# Residue swaps in a minibinder against a Rhodobacterales lipocalin family protein

The target is a lipocalin family protein from Rhodobacterales. Its sequence: MAATFLAGCEGARAPDDALSFRDTAAPIASQVDVGAQDLEGRWFLRQHIAGAWPRGDRTVQISADGTGLVLREVVLQCNGAIQCETGAVETRYAPSREGRFVRVDQGQTRAAYGGPAALWVLWMDYDRRTFVVGDPGGTYAAIFDHRAQGGADRIIAARDILDWFGYDLARVGETS

The binder is a minibinder. Its starting sequence: DDDDDDDDESDEDRRRRRRRERIQFLLSMLDRLMRYLYSSDDDDERRRRRIRRMIRYLQSELERVLQEEQ

The two are predicted to dock like this:
Amino acid sequence: MAATFLAGCEGARAPDDALSFRDTAAPIASQVDVGAQDLEGRWFLRQHIAGAWPRGDRTVQISADGTGLVLREVVLQCNGAIQCETGAVETRYAPSREGRFVRVDQGQTRAAYGGPAALWVLWMDYDRRTFVVGDPGGTYAAIFDHRAQGGADRIIAARDILDWFGYDLARVGETS
Amino acid sequence: DDDDDDDDESDEDRRRRRRRERIQFLLSMLDRLMRYLYSSDDDDERRRRRIRRMIRYLQSELERVLQEEQ
Repeated sequence: MAATFLAGCEGARAPDDALSFRDTAAPIASQVDVGAQDLEGRWFLRQHIAGAWPRGDRTVQISADGTGLVLREVVLQCNGAIQCETGAVETRYAPSREGRFVRVDQGQTRAAYGGPAALWVLWMDYDRRTFVVGDPGGTYAAIFDHRAQGGADRIIAARDILDWFGYDLARVGETS
Repeated sequence: DDDDDDDDESDEDRRRRRRRERIQFLLSMLDRLMRYLYSSDDDDERRRRRIRRMIRYLQSELERVLQEEQ
């Protein structure tokens, strides 16, 4: 009877769980009243999971293209005393359901350098100033805001939403 | 003849639909959060505090939506 120490969880497949930052058995849902037009604009990355998308990016420009999205991530690289370099990565998403977008240019961009396969808007605040994105697989999480600082109440709300959807908040933090 | 517009939803109807969808989302979230608290003989006081904070925030959002003119 000593085999009960992990009550049937020993057989869980590691590949999906090893790359997940959320409890994938927890429910997750997108906010159905959020469409592409609500996401338009310039957004500052406020919090994310280190090592996952976005990797240290400070801003994302989002354009609505019909019901789809074009994301333009401005990438900054600084090596101490070395010059900072900038680059831009564009990715395109089509809507799959309200508040959910799927990447449609994966075969036309370098896979190691692009955004995730799915963008689910998990929450956007009433005033449309903050939103949080993730995916069912828990491969990333990000909190974006129209301002680089401030809005602590809505950033805290975004973190609480991630926690409710099963993300490990210890992994969610400010960019360095 | 330029009325090939397939979208029969008026701006007013679109606003009403979006309002209904947001109310439904907020009520669904609040229901699940409150059920968690009522079912919780759970000793995780940090999580309970976060849940109560989230409930307060979402209730405030619901109040704002309900105060909108239709």

Every structure, contact and binding effect described here is a computational prediction; none has been measured.

## p.Leu33Met

The first mutant carries p.Leu33Met, a swap in the binder's first helix. In the starting design, Leu33 packs against Trp164, on a helix of the target. The complex formed by the target and the binder bearing p.Leu33Met is likely much looser than with the starting design, which remains the best design so far. The model gives Met33 no dependable placement on the target, so there are no new contacts to read. Both side chains are hydrophobic and similar in size, and the chemistry of the swap does not account for so large a loss.

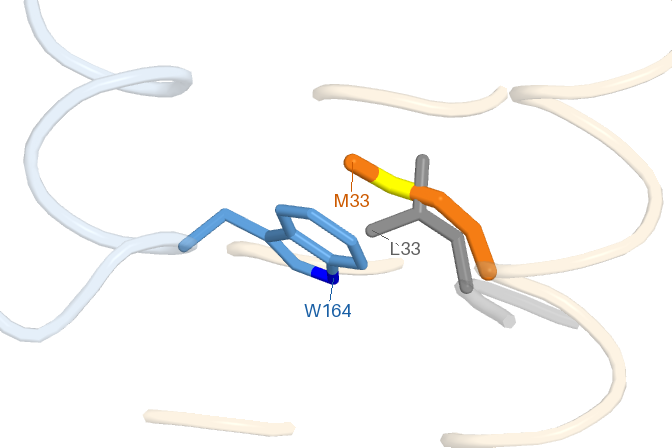
Close-up of p.Leu33Met with the target's Trp164; the old side chain is gray, the new one orange and the target residue blue. Throughout, dashed lines are the polar contacts of just the one model drawn; some don't hold up in repeat predictions, and the text doesn't count them.

## p.Glu21Leu

The next mutant has p.Glu21Leu, also in the first helix. Glu21 lies against Val32, in a loop of the target. The binder is altered by p.Glu21Leu, and its grip on the target is thereby predicted to be far tighter. The swap is carried forward. Leu21 still packs on Val32 and now reaches the neighbouring Asp33 as well. A likely reason is that a hydrophobic side chain suits Val32 better than a carboxylate does, and that a negative charge is removed from the vicinity of Asp33.

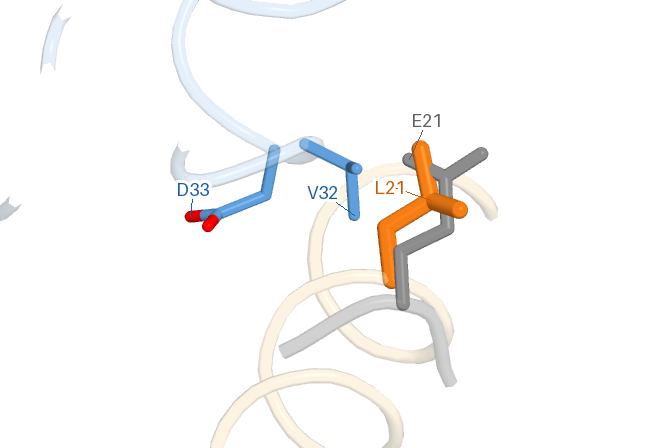
Close-up of p.Glu21Leu with the target's Val32 and Asp33.

## p.Arg64Phe

This mutant adds p.Arg64Phe, in the second helix, to the best design so far. Arg64 packs on the target's Tyr126 and forms a salt bridge with its Asp127, both in a loop. Introducing p.Arg64Phe is predicted to lower binding to the target severely, and Arg64 is kept. Phe64 still packs on Tyr126, and the binder's Arg22 now packs there too, but the salt bridge is gone. The contacts suggest that the charge pairing with Asp127 matters more here than an aromatic ring against Tyr126.

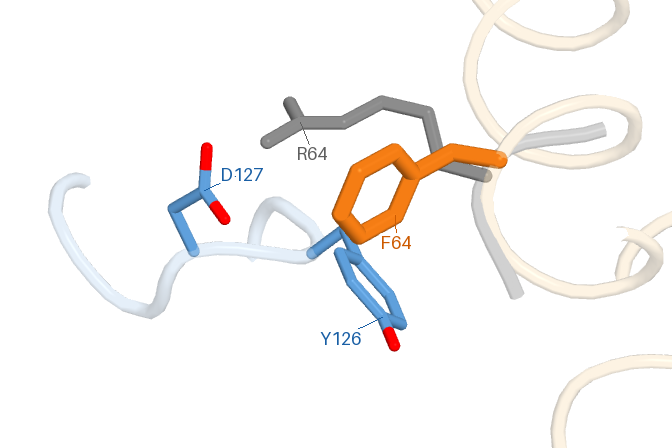
Close-up of p.Arg64Phe with the target's Tyr126 and Asp127.

## p.Arg22Phe

Here the swap is p.Arg22Phe, in the first helix. Arg22 packs on the target's Asp33 and forms a salt bridge with it, but it also sits close to Arg128, a like charge. Adding p.Arg22Phe to the binder should make binding tighter, and the swap is carried forward. Phe22 packs on the target's Gln31, Asp33, Trp123 and Tyr126. Nearby, the binder's Arg18 gains a salt bridge with Asp33, while Glu61 and Arg64 lose their packing on Tyr126. The gain probably comes from placing an aromatic ring beside Trp123 and Tyr126, with Arg18 still answering the charge of Asp33.

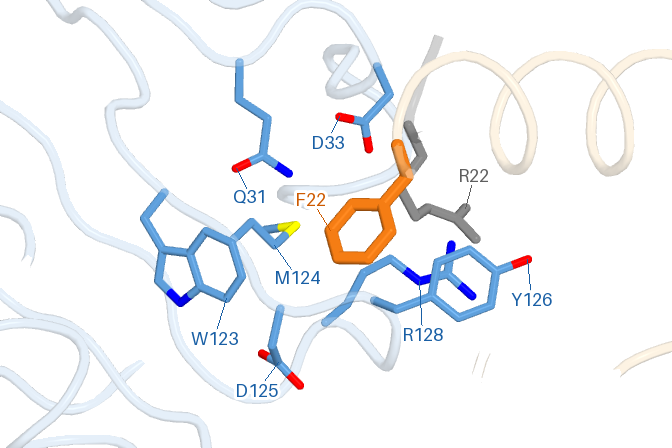
Close-up of p.Arg22Phe with the target's Gln31, Asp33, Trp123, Met124, Asp125, Tyr126 and Arg128.

## p.Phe25Tyr

This mutant carries p.Phe25Tyr, one helical turn after position 21. Phe25 packs on the target's Gln31, in a loop, and on Trp123, in a strand. With p.Phe25Tyr in place, binding to the target is predicted to be about the same as for the best design so far, which keeps its phenylalanine. Tyr25 packs on Ser30 and Gln31, and its side chain hydrogen-bonds to the backbone of Leu122. In exchange, the packing on Trp123 disappears, as does a salt bridge between the binder's Glu61 and the target's Arg129. The new polar contact may simply offset what is lost.

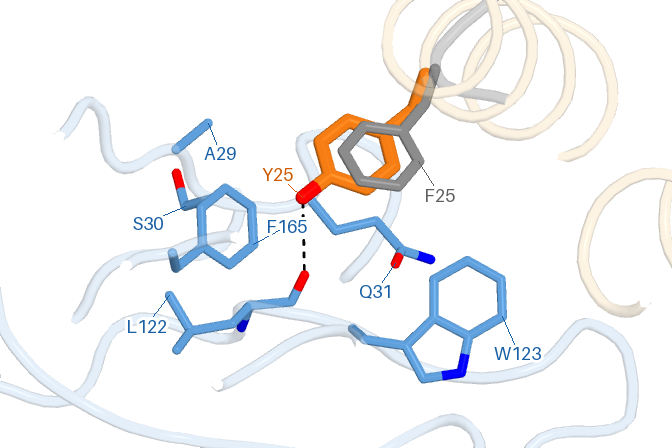
Close-up of p.Phe25Tyr with the target's Ala29, Ser30, Gln31, Leu122, Trp123 and Phe165.

## p.Arg53His

The swap in this mutant is p.Arg53His, in the second helix. Arg53 packs on the target's Ile156 and forms a salt bridge with Asp160, both on a helix. On this prediction, p.Arg53His would make binding much weaker, and Arg53 stays. The model no longer settles on a reliable arrangement for His53, so its contacts cannot be described. Histidine is shorter than arginine and mostly uncharged at neutral pH, so a poorer hold on Asp160 is a plausible cause.

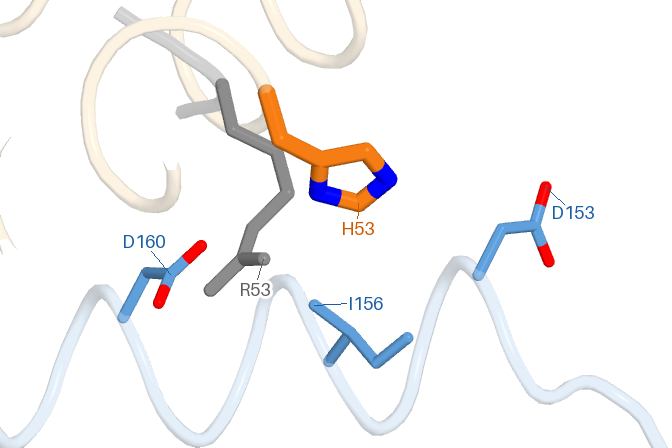
Close-up of p.Arg53His with the target's Asp153, Ile156 and Asp160.

## p.Asp2Asn + p.Met29Leu + p.Met54Leu

Three swaps arrive together: p.Asp2Asn + p.Met29Leu + p.Met54Leu. Asp2, in the loop at the start of the binder, has no steady contact with the target. Met29, in the first helix, packs on the target's Phe165. Met54, in the second, packs on Asp160, Ile161 and Trp164. The complex formed by the target and the binder bearing all three is likely tighter than with the best design so far, and all three are carried forward.

Asn2 remains free of the target. Leu29 only grazes Ile161 and Trp164, while Leu54 packs on Ala157, Asp160 and Ile161. The binder's Arg47 gains side-chain hydrogen bonds to the backbone of Asp163 and Trp164, but Phe22 loses Gln31 and Tyr57 loses Trp123. Since the swaps were made together, the gain cannot be assigned to any one of them.

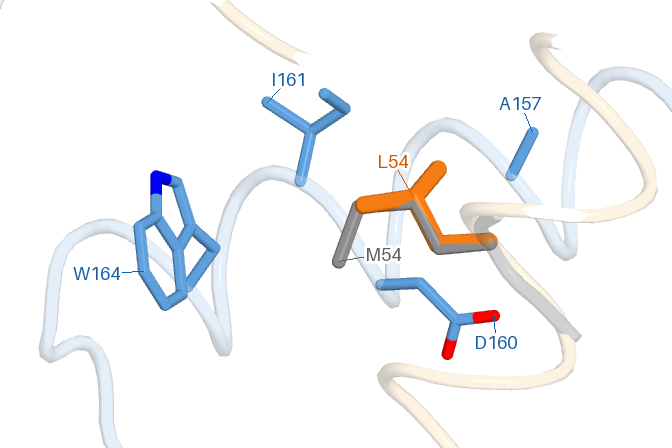
Close-up of p.Met54Leu, one of the three swaps, with the target's Ala157, Asp160, Ile161 and Trp164.

## p.Leu33Met in the updated design

This mutant places p.Leu33Met in the best design so far, whose sequence now differs from the one first used for this swap. Leu33 again packs on the target's Trp164. The binder is altered by p.Leu33Met, but its grip on the target is predicted to stay as it was, and leucine is retained. Met33 packs on Trp164 as well, and the binder's Arg32 joins it there. One hydrophobic side chain seems able to stand in for the other in this background. The contacts do not show why the earlier attempt fared so differently.

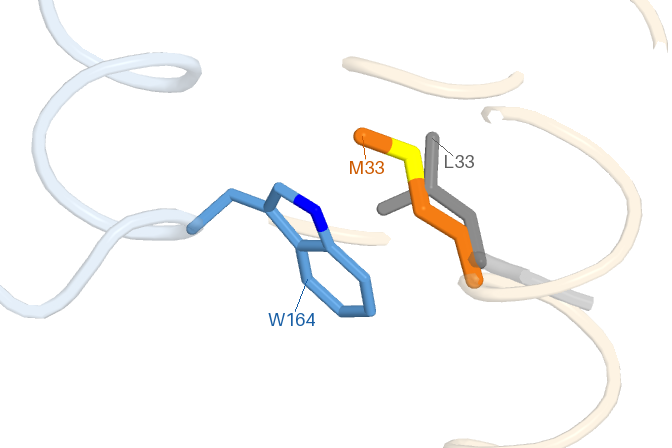
Close-up of p.Leu33Met in the updated design, with the target's Trp164.

## p.Phe25Tyr in the updated design

Here p.Phe25Tyr is placed in the same updated design. Phe25 still packs on the target's Gln31 and Trp123. Introducing p.Phe25Tyr is predicted to leave binding to the target intact, without improving it, so phenylalanine stays. Tyr25 again packs on Ser30 and Gln31 and hydrogen-bonds through its side chain to the backbone of Leu122, while contact with Trp123 is lost. The binder's Leu21 also regains packing on Val32. As before, polar gains may balance the lost aromatic contact.

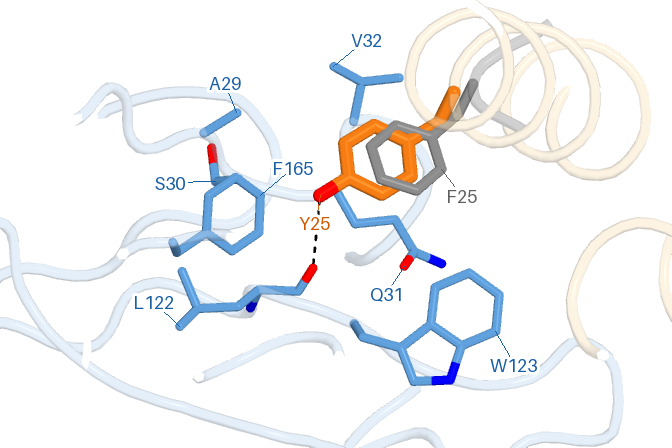
Close-up of p.Phe25Tyr in the updated design, with the target's Ala29, Ser30, Gln31, Val32, Leu122, Trp123 and Phe165.

## p.Glu68Ala

This mutant has p.Glu68Ala, in the loop that ends the binder. Glu68 makes only slight contact with the target's Tyr126. Adding p.Glu68Ala to the binder should make binding no different, and the glutamate is kept. Ala68 has no steady contact with the target. Little was resting on this side chain, which probably explains why trimming it costs nothing noticeable.

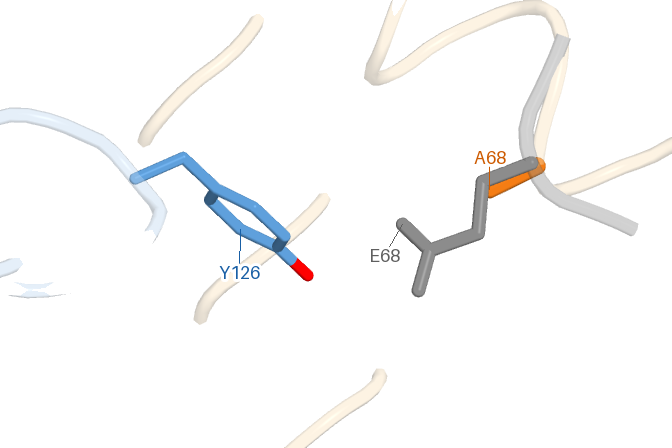
Close-up of p.Glu68Ala with the target's Tyr126.

## p.Arg47His

The swap is p.Arg47His, in the second helix. Arg47 packs on the target's Asp163, forms a salt bridge with it, and hydrogen-bonds through its side chain to the backbone of Asp163 and Trp164. With p.Arg47His in place, binding to the target is predicted to be about the same as for the best design so far, and Arg47 remains. His47 keeps a hydrogen bond to Asp163, though the binder's Glu61 loses its salt bridge with Arg129. The remaining polar contact may be enough, since the binder's Arg50 also pairs with Asp163 in the best design so far.

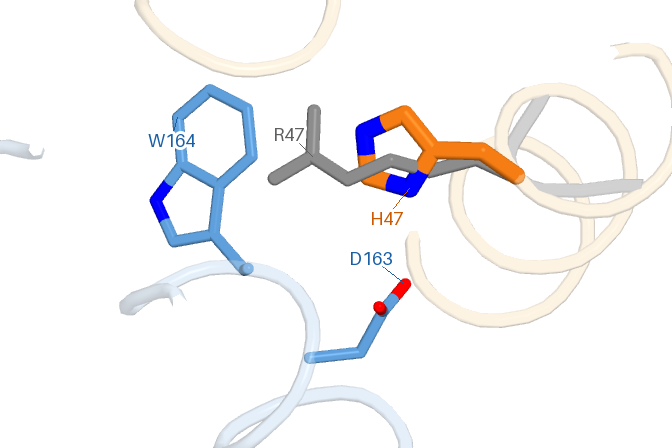
Close-up of p.Arg47His with the target's Asp163 and Trp164.

## p.Arg19Asn

This mutant carries p.Arg19Asn, in the first helix. Arg19 packs on the target's Tyr126. On this prediction, p.Arg19Asn would make binding no different, and Arg19 is retained. Asn19 has no steady contact with the target. Around it, the binder's Arg18 loses its salt bridge with Asp33 and its contacts with Tyr126, whereas Phe22 regains Gln31 and Tyr57 packs on Trp123 and Arg154. These shifts may cancel out.

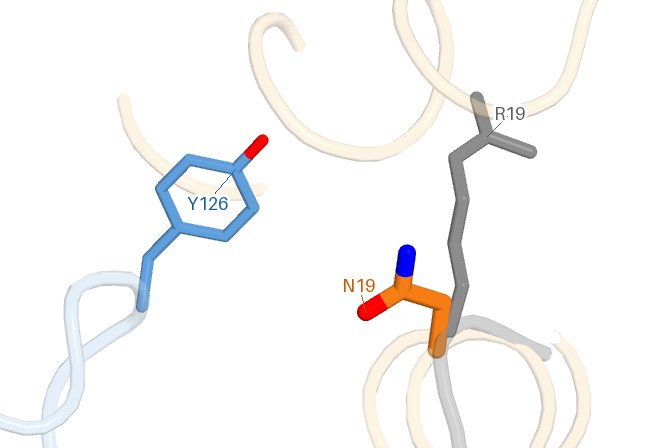
Close-up of p.Arg19Asn with the target's Tyr126.

## p.Phe25Ile

Position 25 now receives p.Phe25Ile. Phe25 packs on the target's Gln31 and Trp123. The complex formed by the target and the binder bearing p.Phe25Ile is likely no different from that of the best design so far, and phenylalanine stays. Ile25 packs on Gln31, Val32 and Asp33 but not on Trp123. Elsewhere, Arg18 of the binder loses packing on Tyr126 and Arg128, and Glu61 loses its salt bridge with Arg129. Hydrophobic contact with Val32 may compensate for the missing ring.

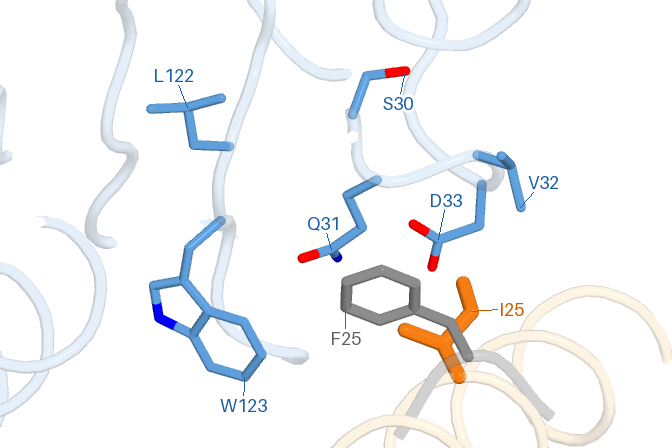
Close-up of p.Phe25Ile with the target's Ser30, Gln31, Val32, Asp33, Leu122 and Trp123.

## p.Arg50Trp

The swap here is p.Arg50Trp, in the second helix. Arg50 forms a salt bridge with the target's Asp163 and packs on Leu169. The binder is altered by p.Arg50Trp, and its grip on the target is thereby predicted to be loosened, so Arg50 is kept. Trp50 makes only faint contact with Asp160, Asp163 and Leu169, and the binder's Arg47 loses its hydrogen bonds to the backbone of Asp163 and Trp164. The likely reason is that tryptophan has no positive charge to offer Asp163.

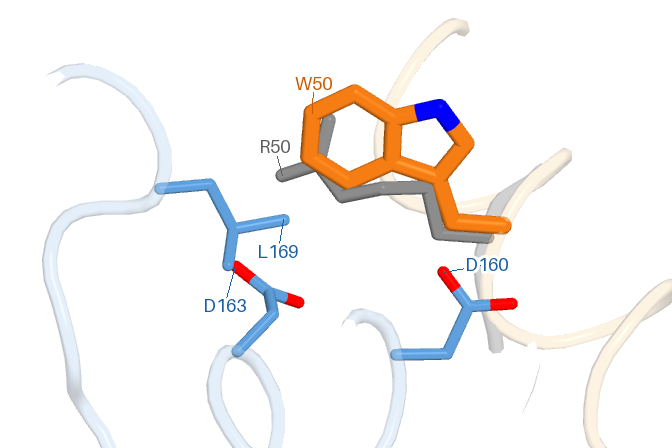
Close-up of p.Arg50Trp with the target's Asp160, Asp163 and Leu169.

## p.Arg18Asn

This mutant has p.Arg18Asn, in the first helix. Arg18 forms salt bridges with the target's Asp33 and Asp38, hydrogen-bonds through its side chain to the backbone of Tyr126, and packs on Asp33, Tyr126 and Arg128, the last a like charge. Introducing p.Arg18Asn is predicted to leave binding to the target intact, and Arg18 stays. Asn18 merely brushes Asp33. Losing the salt bridges may be offset by relief from the like charge of Arg128.

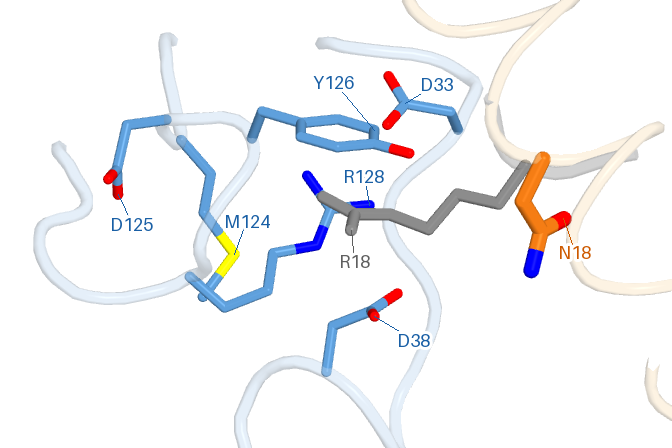
Close-up of p.Arg18Asn with the target's Asp33, Asp38, Met124, Asp125, Tyr126 and Arg128.

## p.Arg18Val

The same position now takes p.Arg18Val. The arginine it replaces has the contacts just described, with Asp33, Asp38, Tyr126 and Arg128 of the target. Adding p.Arg18Val to the binder should make binding no different, and Arg18 is retained. Val18 touches Asp33 and Arg128 only lightly. The binder's Glu61 loses its salt bridge with Arg129, and Glu68 comes near the like charge of Asp127. As with asparagine, shedding both attraction and repulsion may leave the balance unchanged.

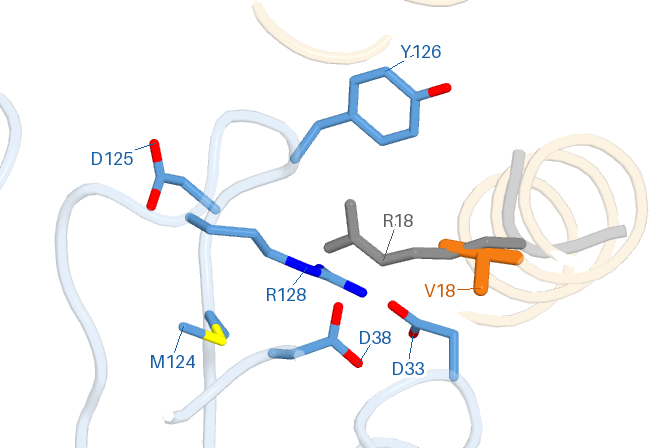
Close-up of p.Arg18Val with the target's Asp33, Asp38, Met124, Asp125, Tyr126 and Arg128.

## The final design

The best design overall carries p.Glu21Leu, p.Arg22Phe, p.Asp2Asn, p.Met29Leu and p.Met54Leu, and is predicted to bind far more tightly than the starting design. Its sequence: DNDDDDDDESDEDRRRRRRRLFIQFLLSLLDRLMRYLYSSDDDDERRRRRIRRLIRYLQSELERVLQEEQ

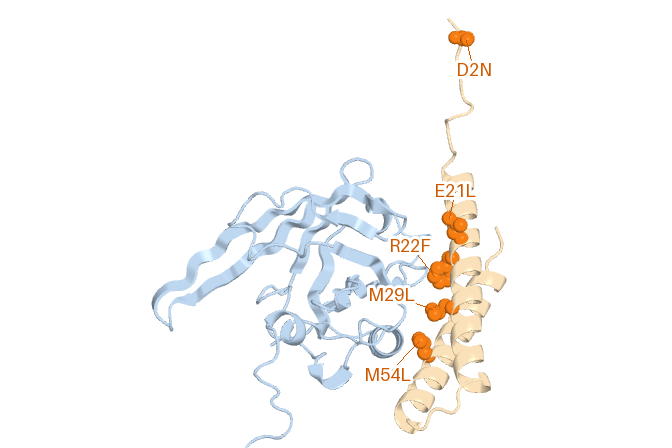
The whole final complex, with the target in pale blue, the binder in pale orange and the side chains that differ from the start as orange spheres.

## What this target wants from a binder

The predictions favor a first helix that turns hydrophobic side chains towards the target's Val32, Trp123 and Tyr126. Leucine at position 21 and phenylalanine at 22 each bring a predicted gain on their own, so a glutamate at 21 is best avoided. Position 25 is more forgiving: phenylalanine, tyrosine and isoleucine are predicted to serve about equally well.

The second helix needs positive charge facing the target's acids. Arg53 beside Asp160, Arg64 beside Asp127 and Arg50 beside Asp163 each look worth keeping, and the replacements tried there, histidine at 53, phenylalanine at 64 and tryptophan at 50, are to be avoided. Not every arginine matters equally: position 47 tolerates histidine, 19 tolerates asparagine, and 18 accepts asparagine or valine. Glu68 also appears dispensable.

Around the target's Trp164, the binder offers Leu33, Tyr36 and Ile51. Leucine is the safer choice at 33, because methionine there is predicted to be harmless in the later design but very costly in the first. Leucines at 29 and 54 came with an improvement, but alongside p.Asp2Asn, so their separate value remains open.